User: What surface does this antibody Fv cover on its target, a putative pre-16S rRNA nuclease from the Parcubacteria group?

Target: MKYLGIDYGAKRIGTAISDKDGRIAFPHRVIPNSRDAASRVARLVAEEHIAAIVIGDTRAVSGAANPVTKEAEEFAKRISAHTDIPVTRVWEAWSSIESTRYTEGAKNDASAAAIILQRFLDMRGGSVE

Starting design: VH: EVQLVESGGGLVQPGGSLRLSCAASGFNFDLYEINWVRQAPGKGLEWVSWIFGLAGEIYYADSVKGRFTISRDNAKNSLSLQMNSLRDEDTAVYYCARLAYDPDDDDKDVWGQGTTVTVSS VL: DIQMTQSPSSVSASVGDRVTITCRASQGISYNAAWYQQKPGKAPKFLIYAADELASGVPSRFSGSGSGTDFTLTISSLQPEDFATYYCLQEYSEPLTFGGGTKVEIK

Predicted structure:
Amino acid sequence: MKYLGIDYGAKRIGTAISDKDGRIAFPHRVIPNSRDAASRVARLVAEEHIAAIVIGDTRAVSGAANPVTKEAEEFAKRISAHTDIPVTRVWEAWSSIESTRYTEGAKNDASAAAIILQRFLDMRGGSVE
Amino acid sequence: EVQLVESGGGLVQPGGSLRLSCAASGFNFDLYEINWVRQAPGKGLEWVSWIFGLAGEIYYADSVKGRFTISRDNAKNSLSLQMNSLRDEDTAVYYCARLAYDPDDDDKDVWGQGTTVTVSS
Amino acid sequence: DIQMTQSPSSVSASVGDRVTITCRASQGISYNAAWYQQKPGKAPKFLIYAADELASGVPSRFSGSGSGTDFTLTISSLQPEDFATYYCLQEYSEPLTFGGGTKVEIK
């Protein structure tokens, strides 16, 4: 089962894709957070034969209900409206330092998405929770 | 090559109807937002409508809502703008545009050459 | 609907000048501002997305900035090919709305 990981950001959205077995996450692309971002995700799902989406928000340090968290939730709803595959939210808090380290340059946004996805895949492998 | 080509413009009386077409080639039409944008003579740009292929989600500017209908023909890889109850202020060059950036291709937008609609008695 | 108030409506400038164009949104639009260049008789050309990201092939003398309600396009050293009309666009919510345009003319 191939997964798509998403790191939602106010300006840019990082993506990562797993191997076919859903074990290892790899950085993929960075897309702009524009109105058409959900349609770009839907295209990626179709092109890469994605079976499930995991979405995180590195701005969730302050918890639920901040403006960025609300935007991430609305984005997840738009994706669900454009695809028939499950979308799972992952509440991962990031330090400012980790976020900066992973977001320098375009590749760093995709690396943050890979970390989010990999953490999810590792937790799924632990399944007992 | 990615291309958009508009057609169907012409002269029409106020209250009349006209159907514009936009033919797409060189990309998977189903996965992109396709927009209609217009420009009245000597004026700025005005967004008119868009459609997203997979979900068929459609939106219109308030100035045209209820009078214009956007639709898609997957067999012809084209979309149409049916314009009814035309008014003088609908006189413009109408562009079909893919405004979405695709990081795997060049990041330039794709615009057609435009088709002219003139509403005049 | 979100209004984009663009200023100035025109600028008269010489080659080598620094040109600054502003857009103000009637409500917060985060980073969802784009900039377009249009020459007479041509379709618009994409310059900047996400407030400050240059489109591929756009010269580095173009830059964008801003977030929330206030956005700026800057041409650091105007070139002959830069005489055109410039539009901002908000991509935050439908209906999409353009600014009124800024015509950059040779002095």
């Amino acid at each position: 089962m191939k997964y798509l990981g998403i790191d939602y950001g106010a300006k840019r959205i990082g993506t990562a894709i797993s191997d076919k077995d859903g074990r290892i996450a790899f950085p993929h692309r960075v897309i702009p957070n524009s109105r058409d971002a959900a349609s770009r995700v839907a295209r990626l799902v179709a092109e890469e034969h994605i079976a499930a989406i995991v979405i995180g928000d590195t701005r969730a340090v302050s918890g639920a209900a901040n403006p960025v968290t609300k935007e991430a939730e609305e984005f997840a709803k738009r994706i669900s409206a454009h695809t028939d595959i499950p979308v799972t939210r992952v509440w991962e808090a990031w330090s400012s330092i980790e976020s900066t380290r992973y977001t320098e340059g375009a590749k760093n946004d995709a690396s943050a998405a890979a970390i989010i996805l990999q953490r999810f895949l590792d937790m799924r492998g632990g399944s007992v929770e | 090559e990615v291309q958009l080509v508009e057609s169907g413009g012409g002269l029409v009386q106020p209250g009349g109807s006209l159907r514009l077409s936009c033919a797409a080639s060189g990309f998977n039409f189903d996965l992109y937002e396709i927009n209609w944008v217009r420009q009245a003579p000597g004026k700025g740009l005005e967004w008119v409508s868009w459609i997203f292929g997979l979900a068929g989600e459609i939106y219109y500017a308030d100035s045209v809502k209820g009078r214009f209908t956007i639709s898609r023909d997957n067999a012809k890889n084209s979309l149409s703008l049916q314009m009814n109850s035309l008014r003088d202020e609908d006189t413009a060059v109408y562009y079909c545009a893919r405004l979405a950036y695709d990081p795997d291709d060049d990041d330039k937008d794709v615009w057609g050459q435009g088709t002219t609609v003139t509403v005049s008695s | 609907d979100i209004q984009m108030t663009q200023s100035p409506s025109s600028v008269s400038a010489s080659v080598g000048d620094r040109v600054t164009i502003t857009c103000r949104a009637s409500q917060g639009i985060s980073y969802n501002a784009a900039w377009y260049q249009q020459k007479p008789g041509k379709a618009p050309k994409f310059l900047i997305y996400a407030a400050d990201e240059l489109a591929s092939g756009v010269p580095s003398r173009f830059s964008g900035s801003g977030s929330g309600t206030d956005f700026t396009l800057t041409i650091s050293s105007l070139q002959p090919e830069d005489f055109a009309t410039y539009y901002c666009l908000q991509e935050y919510s439908e209906p999409l709305t353009f600014g009124g345009g800024t015509k950059v003319e040779i002095k």

Expert: It covers an arginine-rich patch spanning a helix face and the neighbouring strands and loops. All structures here, and every gain, loss or tie, are computed estimates rather than measurements. Binder residues carry HC or LC for heavy or light chain, and unprefixed residues are the target's. Numbering is sequential along each chain.

User: The first step is HC L31F/F52P/Y101D. HC Leu31 rests on Arg43, HC Phe52 on Ser39 and His82, and the HC Tyr101 backbone hydrogen-bonds to Arg40. True or false: variant and start bind about equally?

Expert: True, as predicted, so the start stays. The pose shifts: HC Phe31 adds Ala46 and Glu47, HC Asp101 forms salt bridges with Arg40 and Arg43, and HC Pro52 loses steady contact. Gains and losses may cancel.

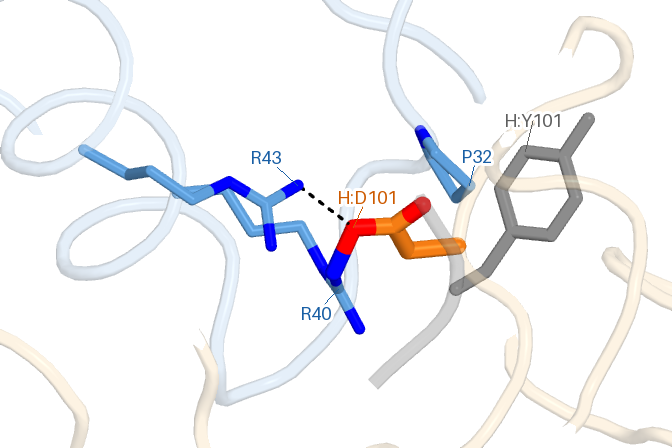
HC Y101D beside Pro32, Arg40 and Arg43, with the old side chain gray, the new one orange and target residues blue. Throughout, dashed lines are the polar contacts of just the one model drawn; only those that persist from model to model count as bonds in the text.

User: LC D52I replaces an aspartate salt-bridged to Lys11. Would skipping this swap mean missing a better binder?

Expert: Yes, predicted binding improves, making this the best design so far. LC Ile52 lies against Lys11, perhaps suiting the lysine's hydrocarbon stem. Elsewhere, HC Phe52 gains Ala42, while HC Tyr101 loses its bond to Arg40.

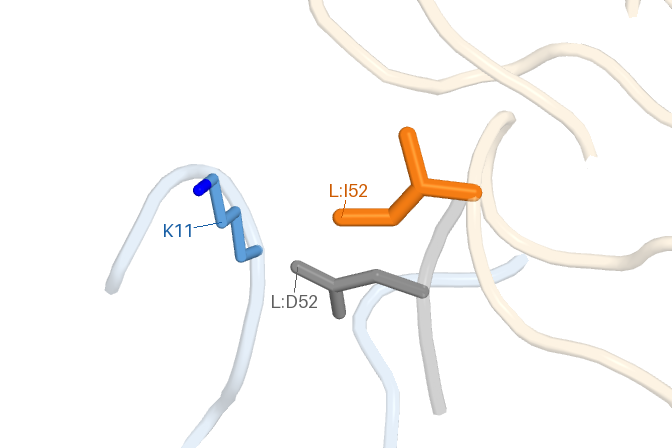
LC D52I beside Lys11.

User: HC Phe52 touches Ser39, Ala42 and His82, and LC Ser30 hydrogen-bonds to Glu71. Which way does binding move with HC F52H and LC S30P?

Expert: Sharply downward in the prediction, with no reliable pose. Losing the phenyl ring's packing or constraining the light-chain loop could each be responsible.

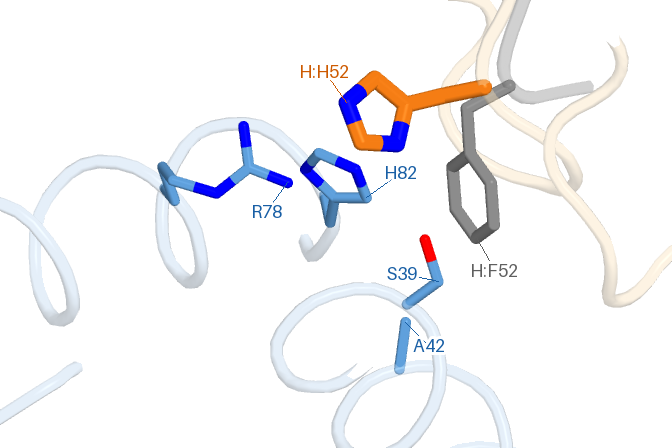
HC F52H laid onto the earlier pose, with Ser39, Ala42, Arg78 and His82.

User: HC Tyr101 now only grazes Pro32, Ser34 and Asp36. Does HC Y101S bind more tightly than the best design so far?

Expert: No, it is predicted to bind far less tightly. The variant has no convincing placement, and the tyrosine's faint contacts don't explain so large a loss.

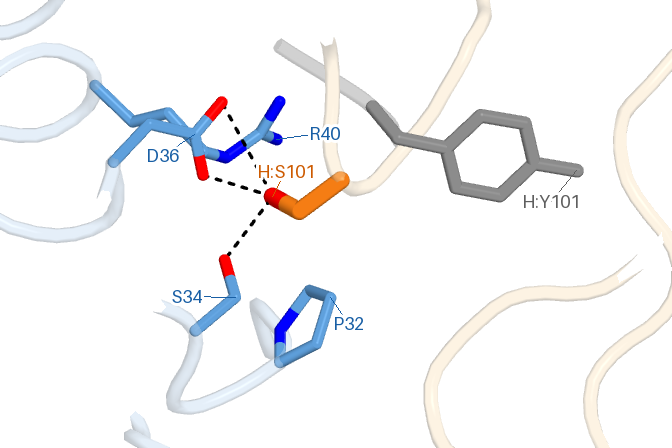
HC Y101S with Pro32, Ser34, Asp36 and Arg40.

User: LC Tyr31 lies against Ala10 and Lys11. Does LC Y31N help or hurt?

Expert: It hurts predicted binding badly, and no dependable pose emerges. A small, polar asparagine probably cannot replace the ring's broad contact with this target loop.

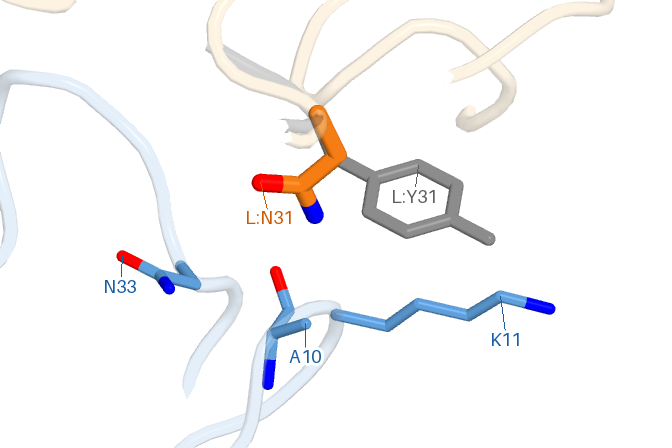
LC Y31N laid onto the earlier pose, with Ala10, Lys11 and Asn33.

User: What is HC Y101S with LC I52D/E91Q likely to do? HC Tyr101 skims Pro32, Ser34 and Asp36, LC Ile52 touches Lys11, and LC Glu91 leans on Arg35.

Expert: It is expected to enhance binding, and becomes the best design so far. HC Ser101 hydrogen-bonds to Asp36, LC Asp52 regains the Lys11 salt bridge, and LC Gln91 bonds backbone to backbone with Arg35. The serine fares badly alone and the aspartate reverses an earlier gain, so the glutamine or the combination may be responsible, though no variant isolates the glutamine.

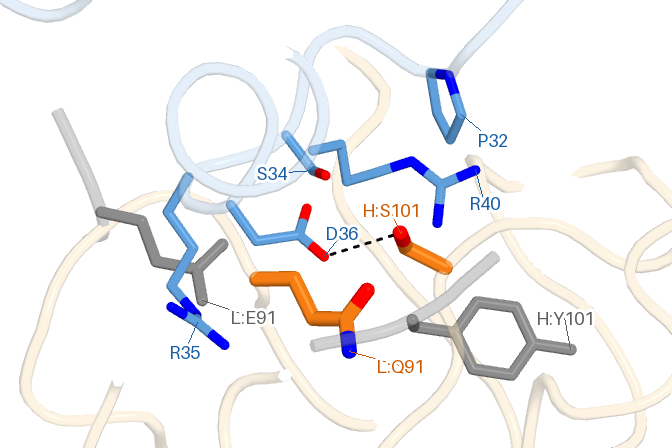
HC Y101S and LC E91Q with Pro32, Ser34, Arg35, Asp36 and Arg40.

User: HC Leu31 meets Arg43, LC Tyr31 meets Lys11, and LC Ala50 brushes Lys11 and Pro32. True or false: HC L31W with LC Y31Q/A50L leaves binding about equal?

Expert: False; modelled binding is far worse. HC Trp31 adds Ala46 and Glu47 and LC Leu50 settles on Pro32, but LC Gln31 hardly reaches Lys11, and LC Asn32 loses Asn33 and Ser34. Removing LC Tyr31 is a plausible cause, given the asparagine result.

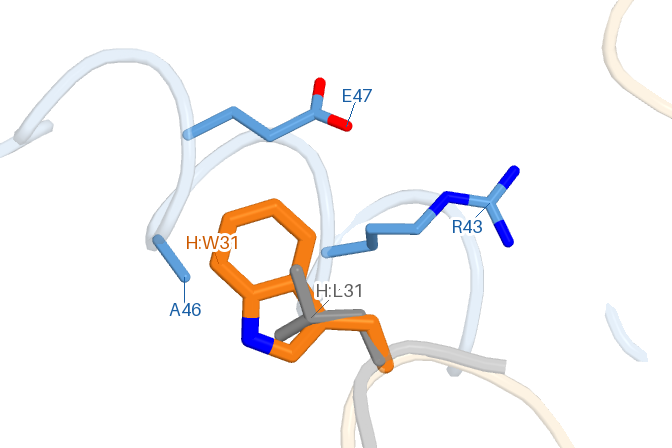
HC L31W with Arg43, Ala46 and Glu47.

User: HC Leu54 touches Ala42, HC Glu57 hydrogen-bonds to His82, and LC Asp52 pairs with Lys11. Would I miss a better binder by omitting HC L54E/E57N with LC D52G?

Expert: No, computed binding declines. HC Asn57 stays against His82 and bonds to the Ala81 backbone, but HC Glu54 and LC Gly52 make no lasting contact. The lost nonpolar packing and salt bridge may both matter.

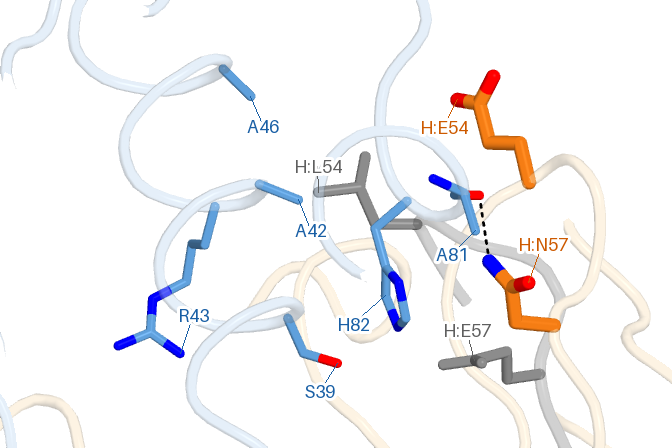
HC L54E/E57N with Ser39, Ala42, Arg43, Ala46, Ala81 and His82.

User: HC Ser101 bonds to Asp36, while LC Ser30 grazes Ala10 and LC Tyr92 grazes Arg35. Where does binding go with HC S101M and LC S30M/Y92H?

Expert: Downward, by prediction. All three new residues make only glancing contacts. Methionine lacks the hydroxyl that suits Asp36, which may contribute.

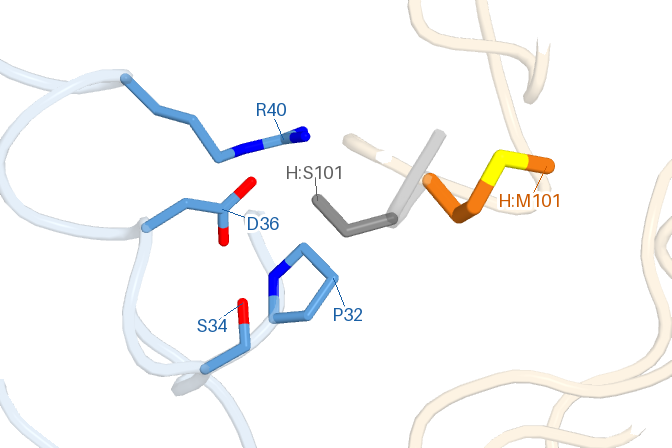
HC S101M with Pro32, Ser34, Asp36 and Arg40.

User: HC Leu31 sits on Arg43, HC Trp50 brushes Arg35, and HC Asp102 touches Pro32 and salt-bridges Arg40. Does HC L31D/W50D/D102M bind more tightly?

Expert: No, far less tightly in the prediction, and without a trustworthy pose. Removing Arg40's charge partner could be costly, as could replacing two hydrophobic residues with acids.

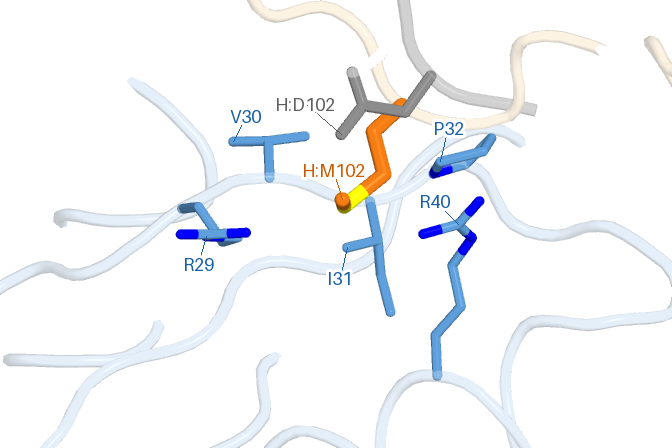
HC D102M with Arg29, Val30, Ile31, Pro32 and Arg40.

User: Does HC L31T/E57G with LC S93T help or hurt? HC Leu31 contacts Arg43, HC Glu57 bonds to His82, and LC Ser93 skims Arg35.

Expert: It hurts computed binding. Both threonines keep their predecessors' contacts, whereas HC Gly57 lets go of His82, making that the likeliest cost.

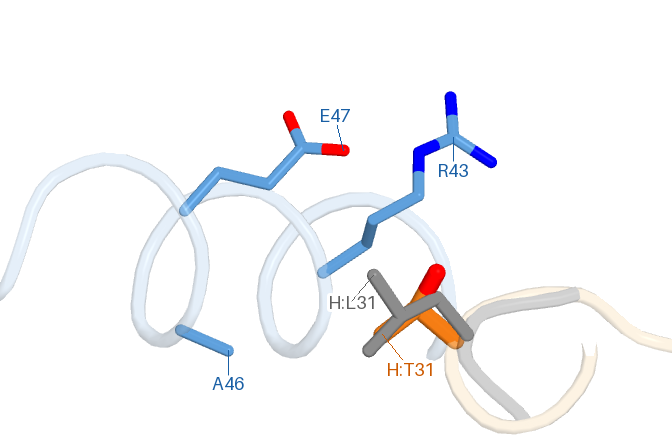
HC L31T with Arg43, Ala46 and Glu47.

User: What is HC L31Y/W50Y/L54R likely to do? HC Leu31 rests on Arg43, HC Trp50 grazes Arg35, and HC Leu54 covers Ala42.

Expert: It is expected to diminish binding greatly. HC Tyr31 adds a backbone bond to Arg43 and HC Tyr50 still grazes Arg35, but HC Arg54 finds no steady partner. HC Glu33 also loses Ser39, and HC Phe52 loses Ala42. An arginine may be unwelcome beside this already positive helix, although its effect isn't isolated.

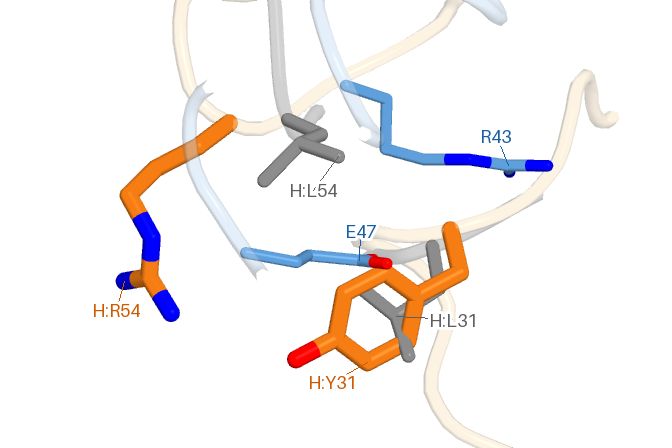
HC L31Y/L54R with Arg43 and Glu47, the old binder laid onto the new pose.

User: HC Gly53 has no stable target contact, and LC Glu94 salt-bridges Arg35. True or false: HC G53L with LC E94D binds about as well as the best design so far?

Expert: False; it is predicted to bind better, and both swaps carry forward. LC Asp94 keeps the salt bridge and also presses against Arg35, while HC Ser101 gains a bond to Ser34. The shorter acid may fit more snugly, or HC Leu53, still off the target, may steady its loop.

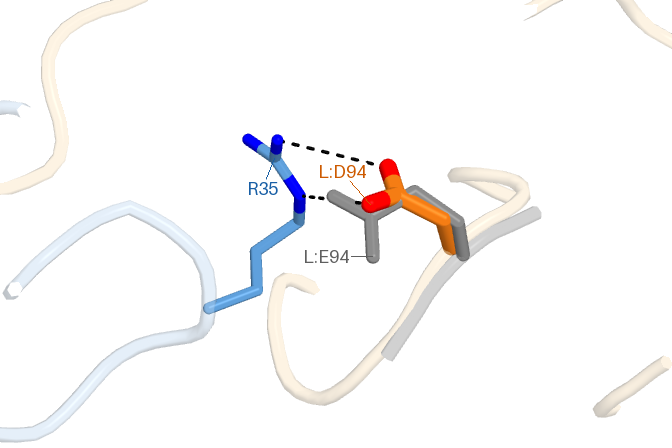
LC E94D beside Arg35.

User: HC Phe29 makes no lasting target contact. Would leaving out HC F29L cost me a better binder?

Expert: No, modelled binding is about the same, so the swap isn't kept. HC Leu29 also stays off the target, which probably explains the tolerance, although HC Ser101 loses its Ser34 bond.

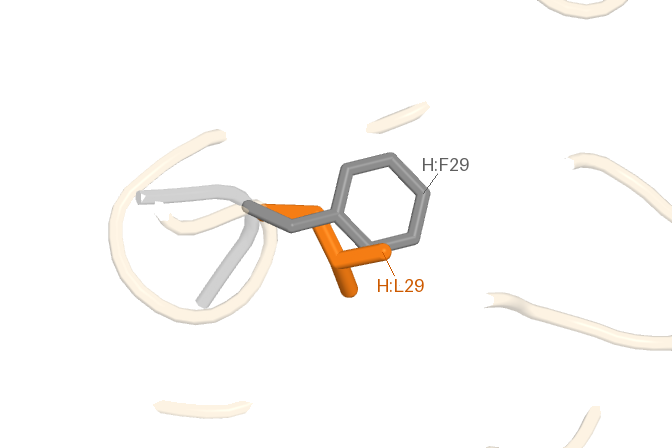
HC F29L, with no target residue near enough to draw.

User: HC Pro103 likewise lacks a steady partner. Which direction does binding take with HC P103D?

Expert: Predicted binding stays flat, and the proline remains. HC Asp103 finds no partner either. HC Ser101 and HC Asp107 gain contacts with Arg40 while LC Tyr49 loses Pro32, possibly an even trade.

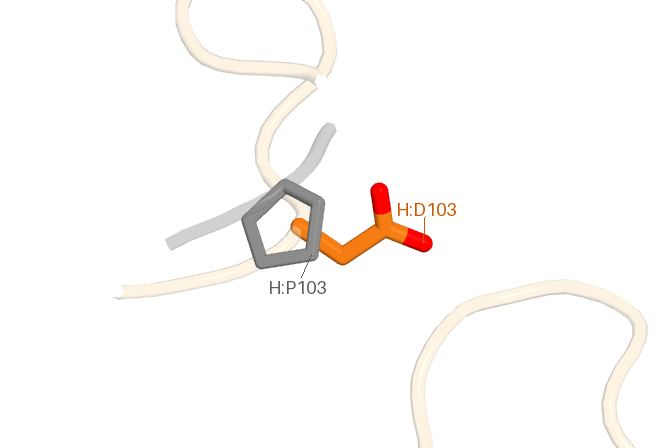
HC P103D, with no target residue within drawing range.

User: Which design is best overall?

Expert: The one carrying HC G53L/Y101S and LC E91Q/E94D. It is predicted to bind far better than the start, with a confidently modelled interface.

Final design: VH: EVQLVESGGGLVQPGGSLRLSCAASGFNFDLYEINWVRQAPGKGLEWVSWIFLLAGEIYYADSVKGRFTISRDNAKNSLSLQMNSLRDEDTAVYYCARLASDPDDDDKDVWGQGTTVTVSS VL: DIQMTQSPSSVSASVGDRVTITCRASQGISYNAAWYQQKPGKAPKFLIYAADELASGVPSRFSGSGSGTDFTLTISSLQPEDFATYYCLQQYSDPLTFGGGTKVEIK

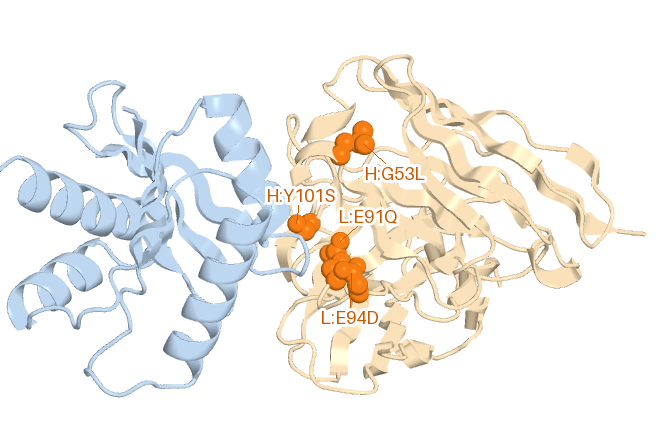
The whole final complex, with the target pale blue, the binder pale orange and side chains that differ from the start as orange spheres.

User: What does this target want from a binder?

Expert: The predictions favor acids facing its positive residues: HC Glu33 and LC Asp94 at Arg35, HC Asp102 at Arg40, HC Asp107 at Arg40 and Arg43, and LC Glu53 at Arg12. Lys11 accepts aspartate or isoleucine at LC position 52, with isoleucine ahead in the only direct comparison.

They also favor aromatic or nonpolar packing, most clearly LC Tyr31 on Lys11 and, less certainly, HC Phe52 and HC Leu54 around Ala42. Hydrogen bonds complete the site, from HC Glu57 to His82, the LC Gln91 backbone to Arg35, and HC Ser101 to Ser34 and Asp36, though that serine is favored only alongside other swaps.

They argue against small amides at LC position 31. On the weaker evidence of combined swaps, they also disfavor either charge at HC position 54, glycine at HC position 57, and losing the acid at HC position 102.